Q: The target is the pentatricopeptide repeat-containing protein At1g12620-like, from Euphorbiaceae: MACANKGNLDEALTLFKAMEKSRLKVNCVSYNILINGMCRAGRLTDAKELFSRLFEKGLQPDVYTYSIIIKGLCNEGLLDEAYKVFRGMEECGCLPNGCCYNVIIQGFLRHKDIPEATLLIDEMVDKGFSADATTFELGL

The starting nanobody is: EVKLVESGGGLVQPGGSLRLSCAASGSSDGLSVMGWYRQTPGKQRDLVADITRLGIARYGDSVKGRFTISRDNTKNTVYLQMNSLKPEDTAVYYCYGIDVALTQYWGQGTQVTVSS

Here is the predicted structure of the unmutated complex.
């Protein structure tokens, strides 16, 4: 399930739901794989539903879970929503790390929102994190 | 079920002030981000301000320096102090919130009218 297209993604979701109904234990990694697939396919509604289901199952999203949702939102041009998700991470004990900062900054840079990207870059640096190669190249 | 209830709207003269309040009920944990959007007829909702539970605030460009958002986490209530009001601020103001599961909530809106 590392490389899913639209048809494979529906089959993966069906299998995942069957595993849940059979009481097989599903973990955060399984959710992250499906959420990432949904985000890459532009199926943000499905991705958000899976994210909410994590909480229903008593699991906690990790820093990676938030990063892939933020990236998916940015890819769809939903920068305001991505910002809200980024700011909400700390509620679940998931402090943004350098990867999270780079993901949201790259989203803003790719959509030419330079003022907001600059503010986030300043915040990232103040927190002791650095731009990765992609962020640096996009900022040029 | 989470409900957002706004209060404090009304009619005010240019240069005047209003304070909006929005209380969230039905959530024991409160909301991770709360804030305000405004909408004029036929237009999309624009961000006025939002604030995190930790107090990180963001403002729309047109209100920066005139409006102040604050939040009381014990009451699950967000406040918007609006100073130096202009006719351009006339709109329906909607309270907005998002919880940790990314569910979004909207209030019914309160009318703010700035006219001489």
């Amino acid at each position: 399930m590392a490389c899913a297209n639209k048809g494979n993604l529906d089959e993966a979701l069906t299998l995942f739901k069957a595993m849940e109904k059979s009481r097989l234990k599903v973990n955060c990694v399984s959710y992250n794989i499906l959420i990432n697939g949904m985000c890459r396919a532009g199926r943000l509604t499905d991705a958000k539903e899976l994210f909410s289901r994590l909480f229903e199952k008593g699991l906690q999203p990790d820093v990676y879970t938030y990063s892939i949702i933020i990236k998916g939102l940015c890819n769809e041009g939903l920068l305001d929503e991505a910002y809200k998700v980024f700011r909400g991470m700390e509620e679940c004990g998931c402090l943004p790390n350098g990867c999270c900062y780079n993901v949201i900054i790259q989203g803003f840079l790719r959509h030419k929102d330079i003022p907001e990207a600059t503010l986030l870059i300043d915040e990232m640096v103040d927190k002791g994190f650095s731009a990765d190669a992609t962020t640096f190249e996009l900022g040029l | 079920e989470v409900k957002l209830v706004e209060s404090g709207g009304g009619l005010v003269q240019p240069g005047g002030s209003l304070r909006l309040s929005c209380a969230a009920s039905g959530s024991s944990d409160g909301l991770s981000v709360m804030g305000w959007y405004r909408q004029t007829p036929g237009k999309q909702r624009d961000l006025v301000a939002d604030i995190t539970r930790l107090g990180i605030a963001r403002y729309g460009d047109s209100v920066k320096g005139r409006f102040t958002i604050s939040r009381d986490n014990t009451k699950n209530t967000v406040y918007l102090q609006m100073n130096s009001l202009k006719p351009e601020d006339t709109a329906v103001y909607y309270c907005y919130g998002i919880d940790v599961a990314l569910t979004q909530y909207w209030g019914q809106g309160t009318q703010v009218t700035v006219s001489s």

A: All the structures and binding changes here are computed predictions, not measurements.

Q: Numbering sequentially along each chain, the first candidate carries Thr52Pro, Leu54Val, Tyr96Lys and Leu102Phe. Thr52 touches target Arg87, Leu54 touches Glu90, Tyr96 hydrogen-bonds to Lys84, and Leu102 rests against Phe51 and Val85. What's the binding verdict?

A: Unfavorable: weaker predicted binding, so the starting design remains the current lead. No reliable binding arrangement emerges. Lys96 may repel target Lys84, but the mutations cannot be judged separately.

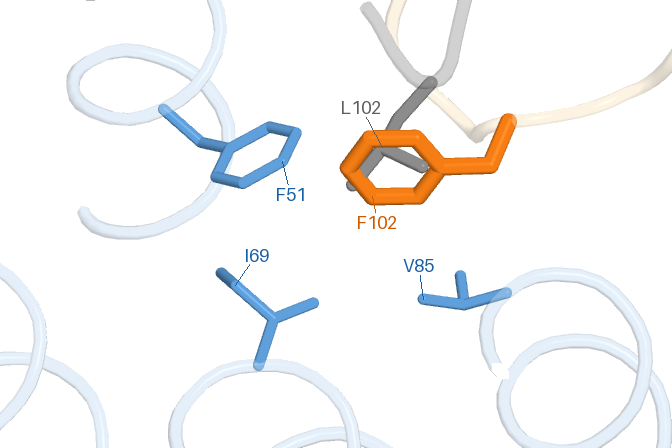
Leu102Phe is shown beside target Phe51, Ile69 and Val85, with the old side chain gray, the new one orange and target residues blue. The close-ups each come from a single predicted structure, whose polar contacts are dashed; a bond that most other predictions lack is treated as absent in the text.

Q: What's the likely effect of Thr52Phe, Leu54Arg, Tyr96Asp and Leu102Met, starting from those same contacts?

A: Likely no real change, and they are not kept. Phe52 spreads across target Lys84, Arg87, Gly88 and Glu91, Arg54 hydrogen-bonds to Glu90's backbone, Asp96 forms a salt bridge with Lys84, and Met102 additionally reaches Lys48 and Ile69. Nanobody Ser32 loses its packing against Glu91, so gains and losses may cancel.

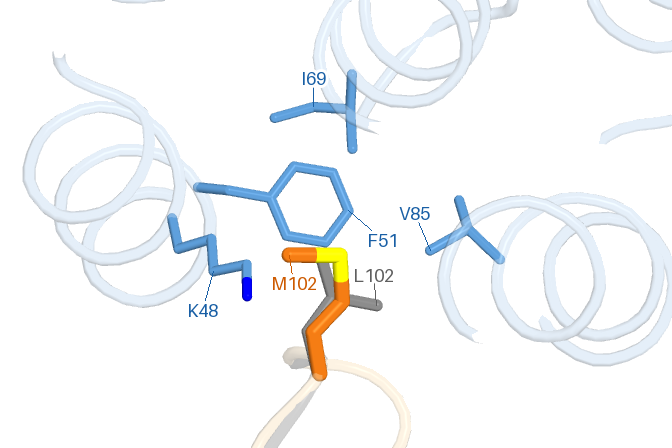
Leu102Met is shown with target Lys48, Phe51, Ile69 and Val85.

Q: Ile98 in CDR3 has no consistent target contact. Does Ile98Phe gain or lose affinity?

A: It gains predicted affinity and becomes the current lead. Phe98 lies against target Lys84 and Val85, and nanobody Val33 now meets Lys84 too. The ring probably reaches nonpolar surface that isoleucine cannot, including lysine's hydrocarbon stem.

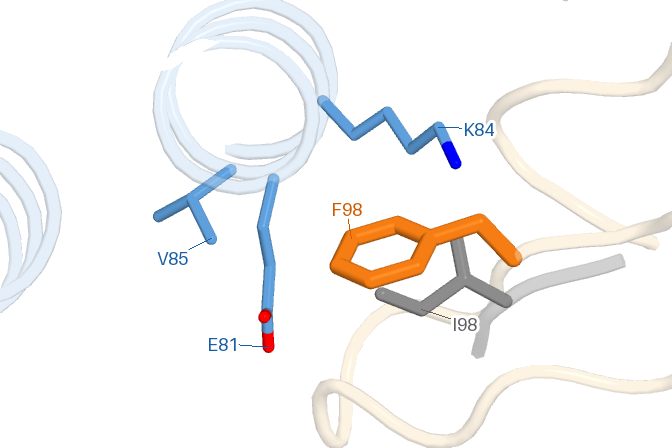
Ile98Phe is shown with target Glu81, Lys84 and Val85.

Q: Next come Ser32Arg, Asp50Met, Phe98Leu and Ala101Phe. Ser32 grazes target Gly88 and Glu91, Asp50 sits near Asp80, Phe98 covers Lys84 and Val85, and Ala101 brushes Phe51, Ser52 and Phe55. What's the verdict?

A: Unfavorable: binding is predicted to weaken, and the set is dropped. The nanobody docks differently, with Arg32 forming a salt bridge to target Asp122, Met50 and Leu98 settling around Pro115, and Phe101 finding no steady partner. The altered surface may suit the original site less well.

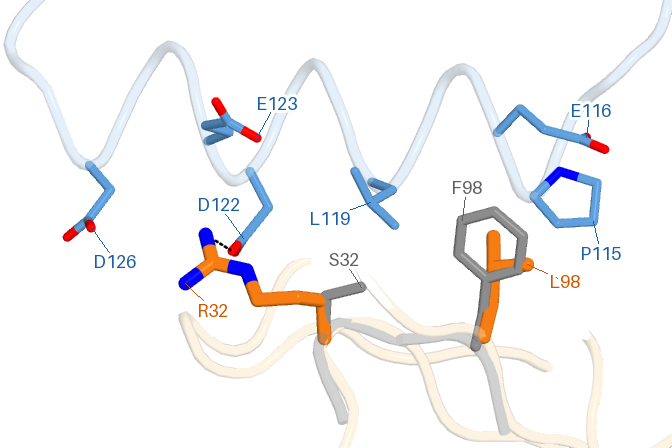
Phe98Leu and Ser32Arg are shown near target Pro115, Glu116, Leu119 and Asp122, with the old binder laid onto the new pose.

Q: Asp50 in CDR2 lies close to the target's similarly charged Asp80. What's the likely effect of Asp50Trp alone?

A: Likely a large loss in binding, so Asp50 stays. The nanobody can no longer be placed with confidence. Removing a repulsion sounds helpful, but tryptophan may be too bulky here.

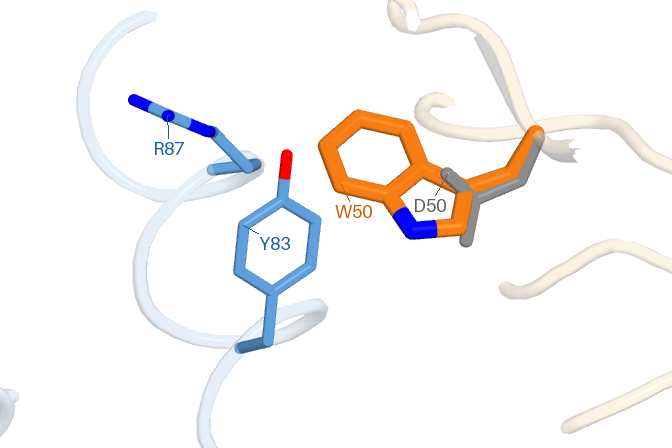
Asp50Trp is shown near target Tyr83 and Arg87, with the variant laid onto the earlier design's pose.

Q: Leu54 in CDR2 now only brushes target Glu90. Does Leu54Ile gain or lose affinity?

A: Neither; predicted affinity is about the same, and leucine stays. Ile54 grazes target Glu91 instead, apparently trading one marginal contact for another.

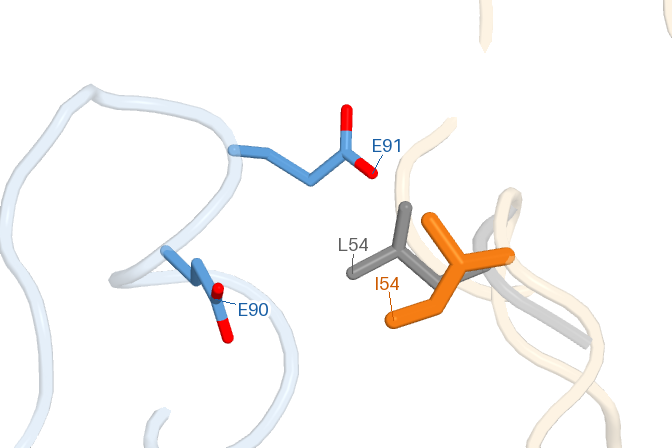
Leu54Ile is shown with target Glu90 and Glu91.

Q: What's the verdict on Phe98Val, which replaces the ring lying on target Lys84 and Val85?

A: Unfavorable: much weaker predicted binding, so Phe98 stays. There is no dependable complex to inspect. Valine, like the original isoleucine, probably lacks the ring's reach and broad face.

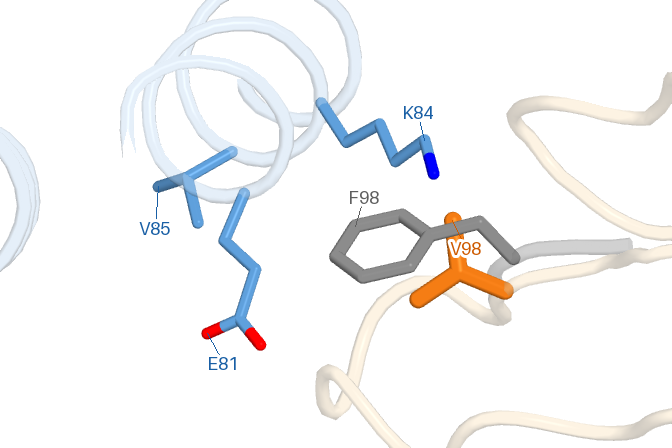
Phe98Val is shown with target Glu81, Lys84 and Val85.

Q: Consider Ser32Val, Val33Leu, Ala57Thr and Val100Ile. In CDR1, Ser32 skims target Gly88 and Glu91 while Val33 touches Lys84. Ala57 has no steady partner, and Val100 meets target Cys92. What's the likely effect?

A: Likely a gain in binding, and all four enter the current lead. Val32 sits more fully against target Gly88 and Glu91, Leu33 and Ile100 keep their predecessors' partners, and Thr57 grazes Tyr83. Nanobody Tyr37 also gains contact with Lys84, and Leu54 with Glu91. Slightly larger side chains may fill gaps, though none can take individual credit.

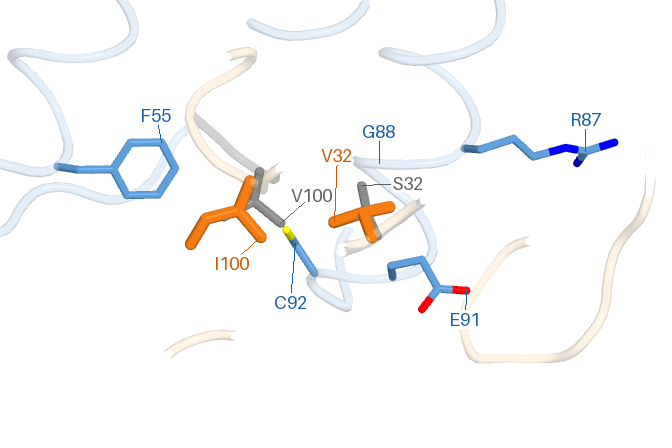
Val100Ile and Ser32Val are shown with target Phe55, Gly88, Glu91 and Cys92.

Q: Now take Arg53Tyr, Leu54His, Ile56Glu and Phe98Met. Arg53 forms a salt bridge with target Glu91, which Leu54 also contacts, while Ile56 leans on Arg87 and Phe98 on Lys84 and Val85. Does this candidate gain or lose affinity?

A: It loses a great deal of predicted affinity and is set aside. Glu56 gains a salt bridge with target Arg87 but approaches the negative Glu123, and His54 adds a hydrogen bond to Glu91. Tyr53 hardly reaches Glu91, and Met98 loses Val85. The new polar bonds may fail to repay the lost packing.

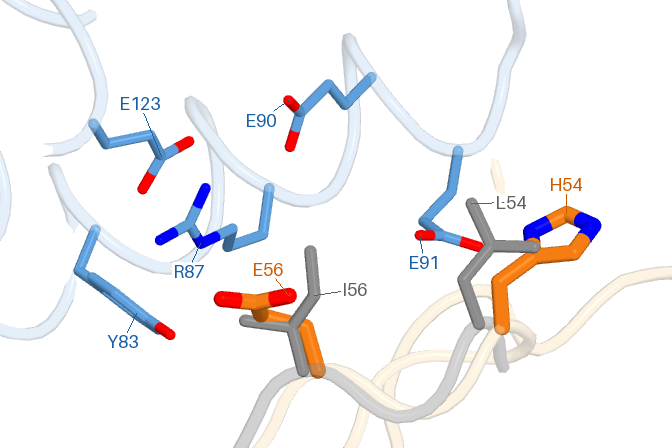
Ile56Glu and Leu54His are shown with target Arg87, Glu90, Glu91 and Glu123.

Q: Tyr96 in CDR3 rests against target Lys84. What's the verdict on Tyr96Trp?

A: Unfavorable: far weaker predicted binding, so tyrosine stays. Trp96 still rests against Lys84, and the contacts do not explain the loss.

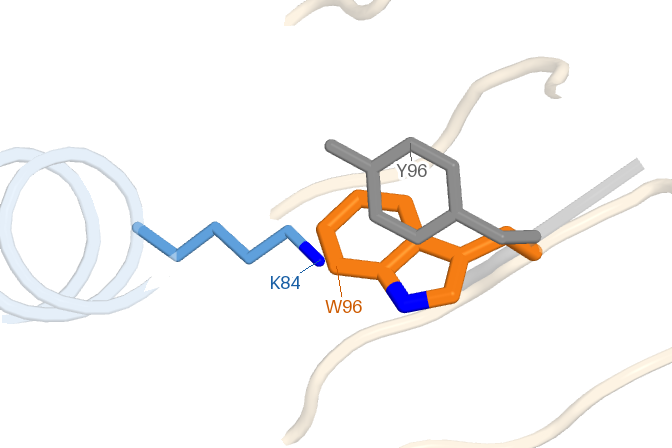
Tyr96Trp is shown with target Lys84.

Q: What's the likely effect of Arg53Gly, given that CDR2 arginine's salt bridge to target Glu91?

A: Likely no real change, and Arg53 is retained. Gly53 hydrogen-bonds to Glu91 through its backbone, and nanobody Thr52 gains contact with the same glutamate. These may compensate, or the salt bridge may contribute little.

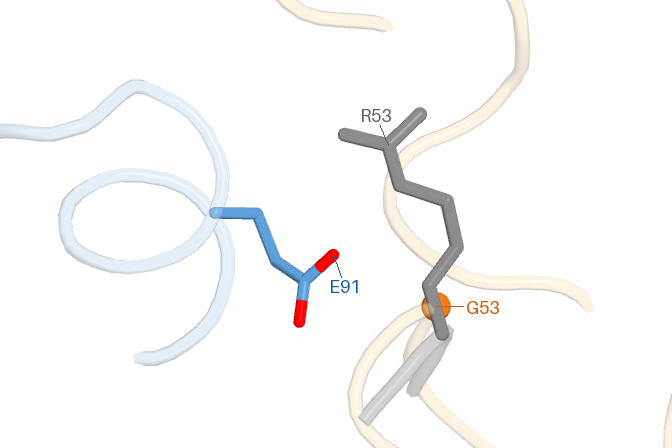
Arg53Gly is shown with target Glu91.

Q: Gln104 in CDR3 hydrogen-bonds to target Lys84. Tell me whether Gln104Tyr gains or loses affinity.

A: It gains greatly in predicted affinity and becomes the current lead. Tyr104 lies against target Glu81 and Lys84, suggesting that a ring covering their stems is worth more than the hydrogen bond. Elsewhere, nanobody Leu54 reaches Glu90 and Ile100 reaches Tyr66, while Tyr37 and Leu102 give up some packing.

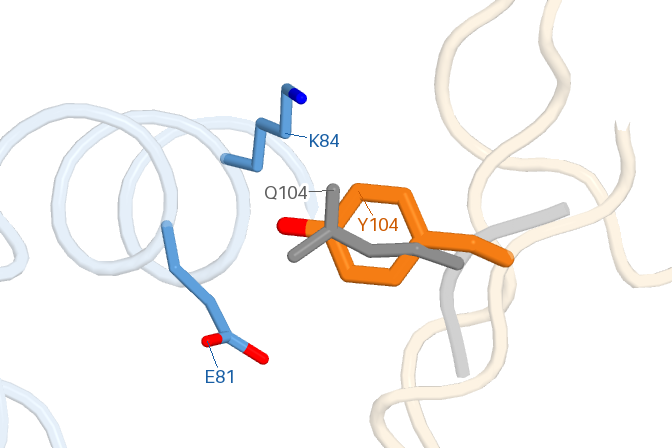
Gln104Tyr is shown with target Glu81 and Lys84.

Q: What's the verdict on Thr52Asp, Tyr96Gln, Phe98Val and Leu102Met? Thr52 now contacts target Arg87 and Glu91, Tyr96 meets Lys84, Phe98 covers Lys84 and Val85, and Leu102 touches Lys48 and Phe51.

A: Unfavorable: much weaker predicted binding, so the current lead stands. No credible docking emerges. Removing two rings from target Lys84 is a plausible cause, especially as Phe98Val is damaging by itself.

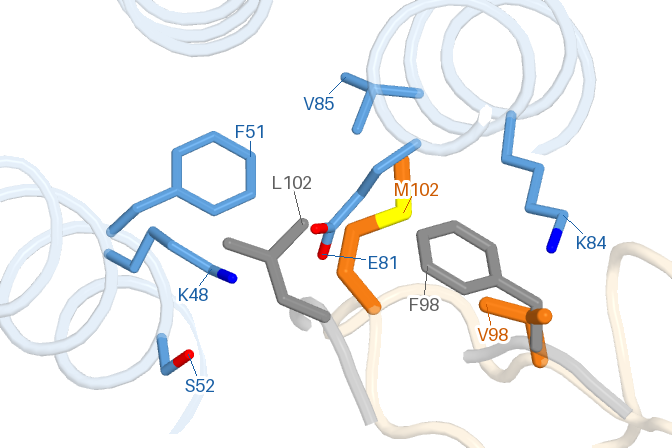
Leu102Met and Phe98Val are shown near target Lys48, Phe51, Lys84 and Val85, with the variant laid onto the earlier design's pose.

Q: What's the likely effect of Thr52Pro, Tyr96Lys, Ala101Val and Leu102Lys? Ala101 touches target Phe55 and makes a backbone hydrogen bond to Ser52, and the others have the contacts just described.

A: Likely a large loss in binding, and none is kept. The nanobody's placement is too uncertain to read contacts from. The new lysines might be repelled by target Lys84 and Lys48, and proline might distort CDR2.

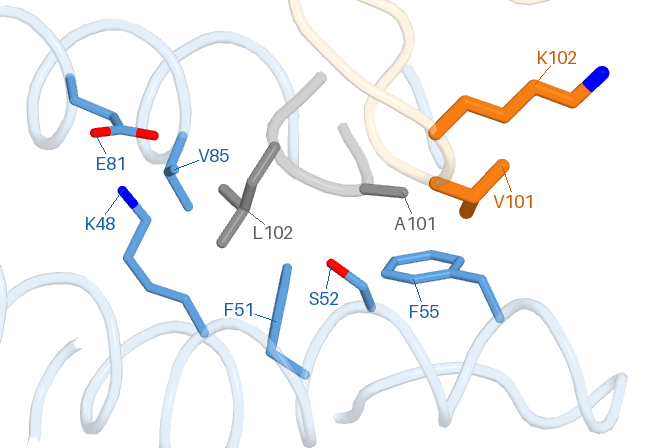
Ala101Val and Leu102Lys are shown near target Lys48, Phe51, Ser52 and Phe55, with the variant laid onto the earlier design's pose.

Q: Ile56 in CDR2 leans on target Arg87. Does Ile56Val gain or lose affinity?

A: Neither; predicted affinity is essentially unchanged, and isoleucine stays. Val56 still meets Arg87, so the extra carbon seems dispensable.

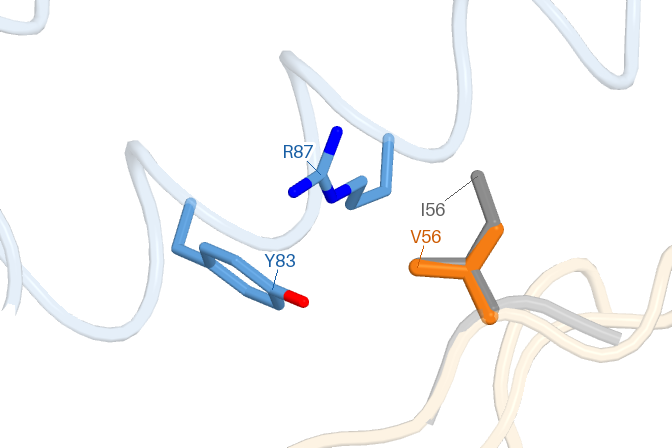
Ile56Val is shown with target Tyr83 and Arg87.

Q: Which design comes out best overall?

A: The one carrying Ser32Val, Val33Leu, Ala57Thr, Ile98Phe, Val100Ile and Gln104Tyr, which has a confidently modelled interface and far stronger predicted binding than the start: EVKLVESGGGLVQPGGSLRLSCAASGSSDGLVLMGWYRQTPGKQRDLVADITRLGITRYGDSVKGRFTISRDNTKNTVYLQMNSLKPEDTAVYYCYGFDIALTYYWGQGTQVTVSS

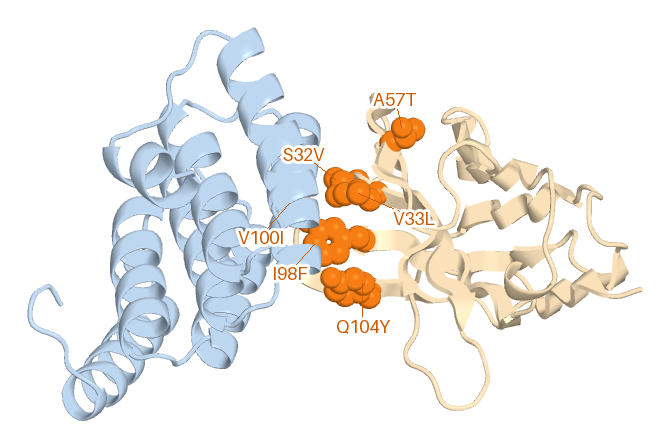
The final complex is shown with the target pale blue, the nanobody pale orange and side chains that differ from the start as orange spheres.

Q: What does this target want from a binder?

A: The predictions favor aromatic rings against the target helix bearing Glu81, Lys84 and Val85. Nanobody Phe98 and Tyr104 have the clearest support, and position 96 prefers tyrosine to tryptophan. Medium-sized nonpolar residues at 32, 33 and 100 are favored as part of a group, with Ile100, Ala101 and Leu102 covering target Phe51 and Phe55. Nanobody Tyr37 and Arg58 supply polar contacts to target Asp80, though neither is tested, while positions 53, 54 and 56 each tolerate some change.

The predictions argue against smaller side chains at 98, tryptophan at 50 or 96 and, less certainly, proline at 52 or lysine at 96 or 102. Added salt bridges accompany no improvement here, whereas every predicted gain comes with added packing along that helix.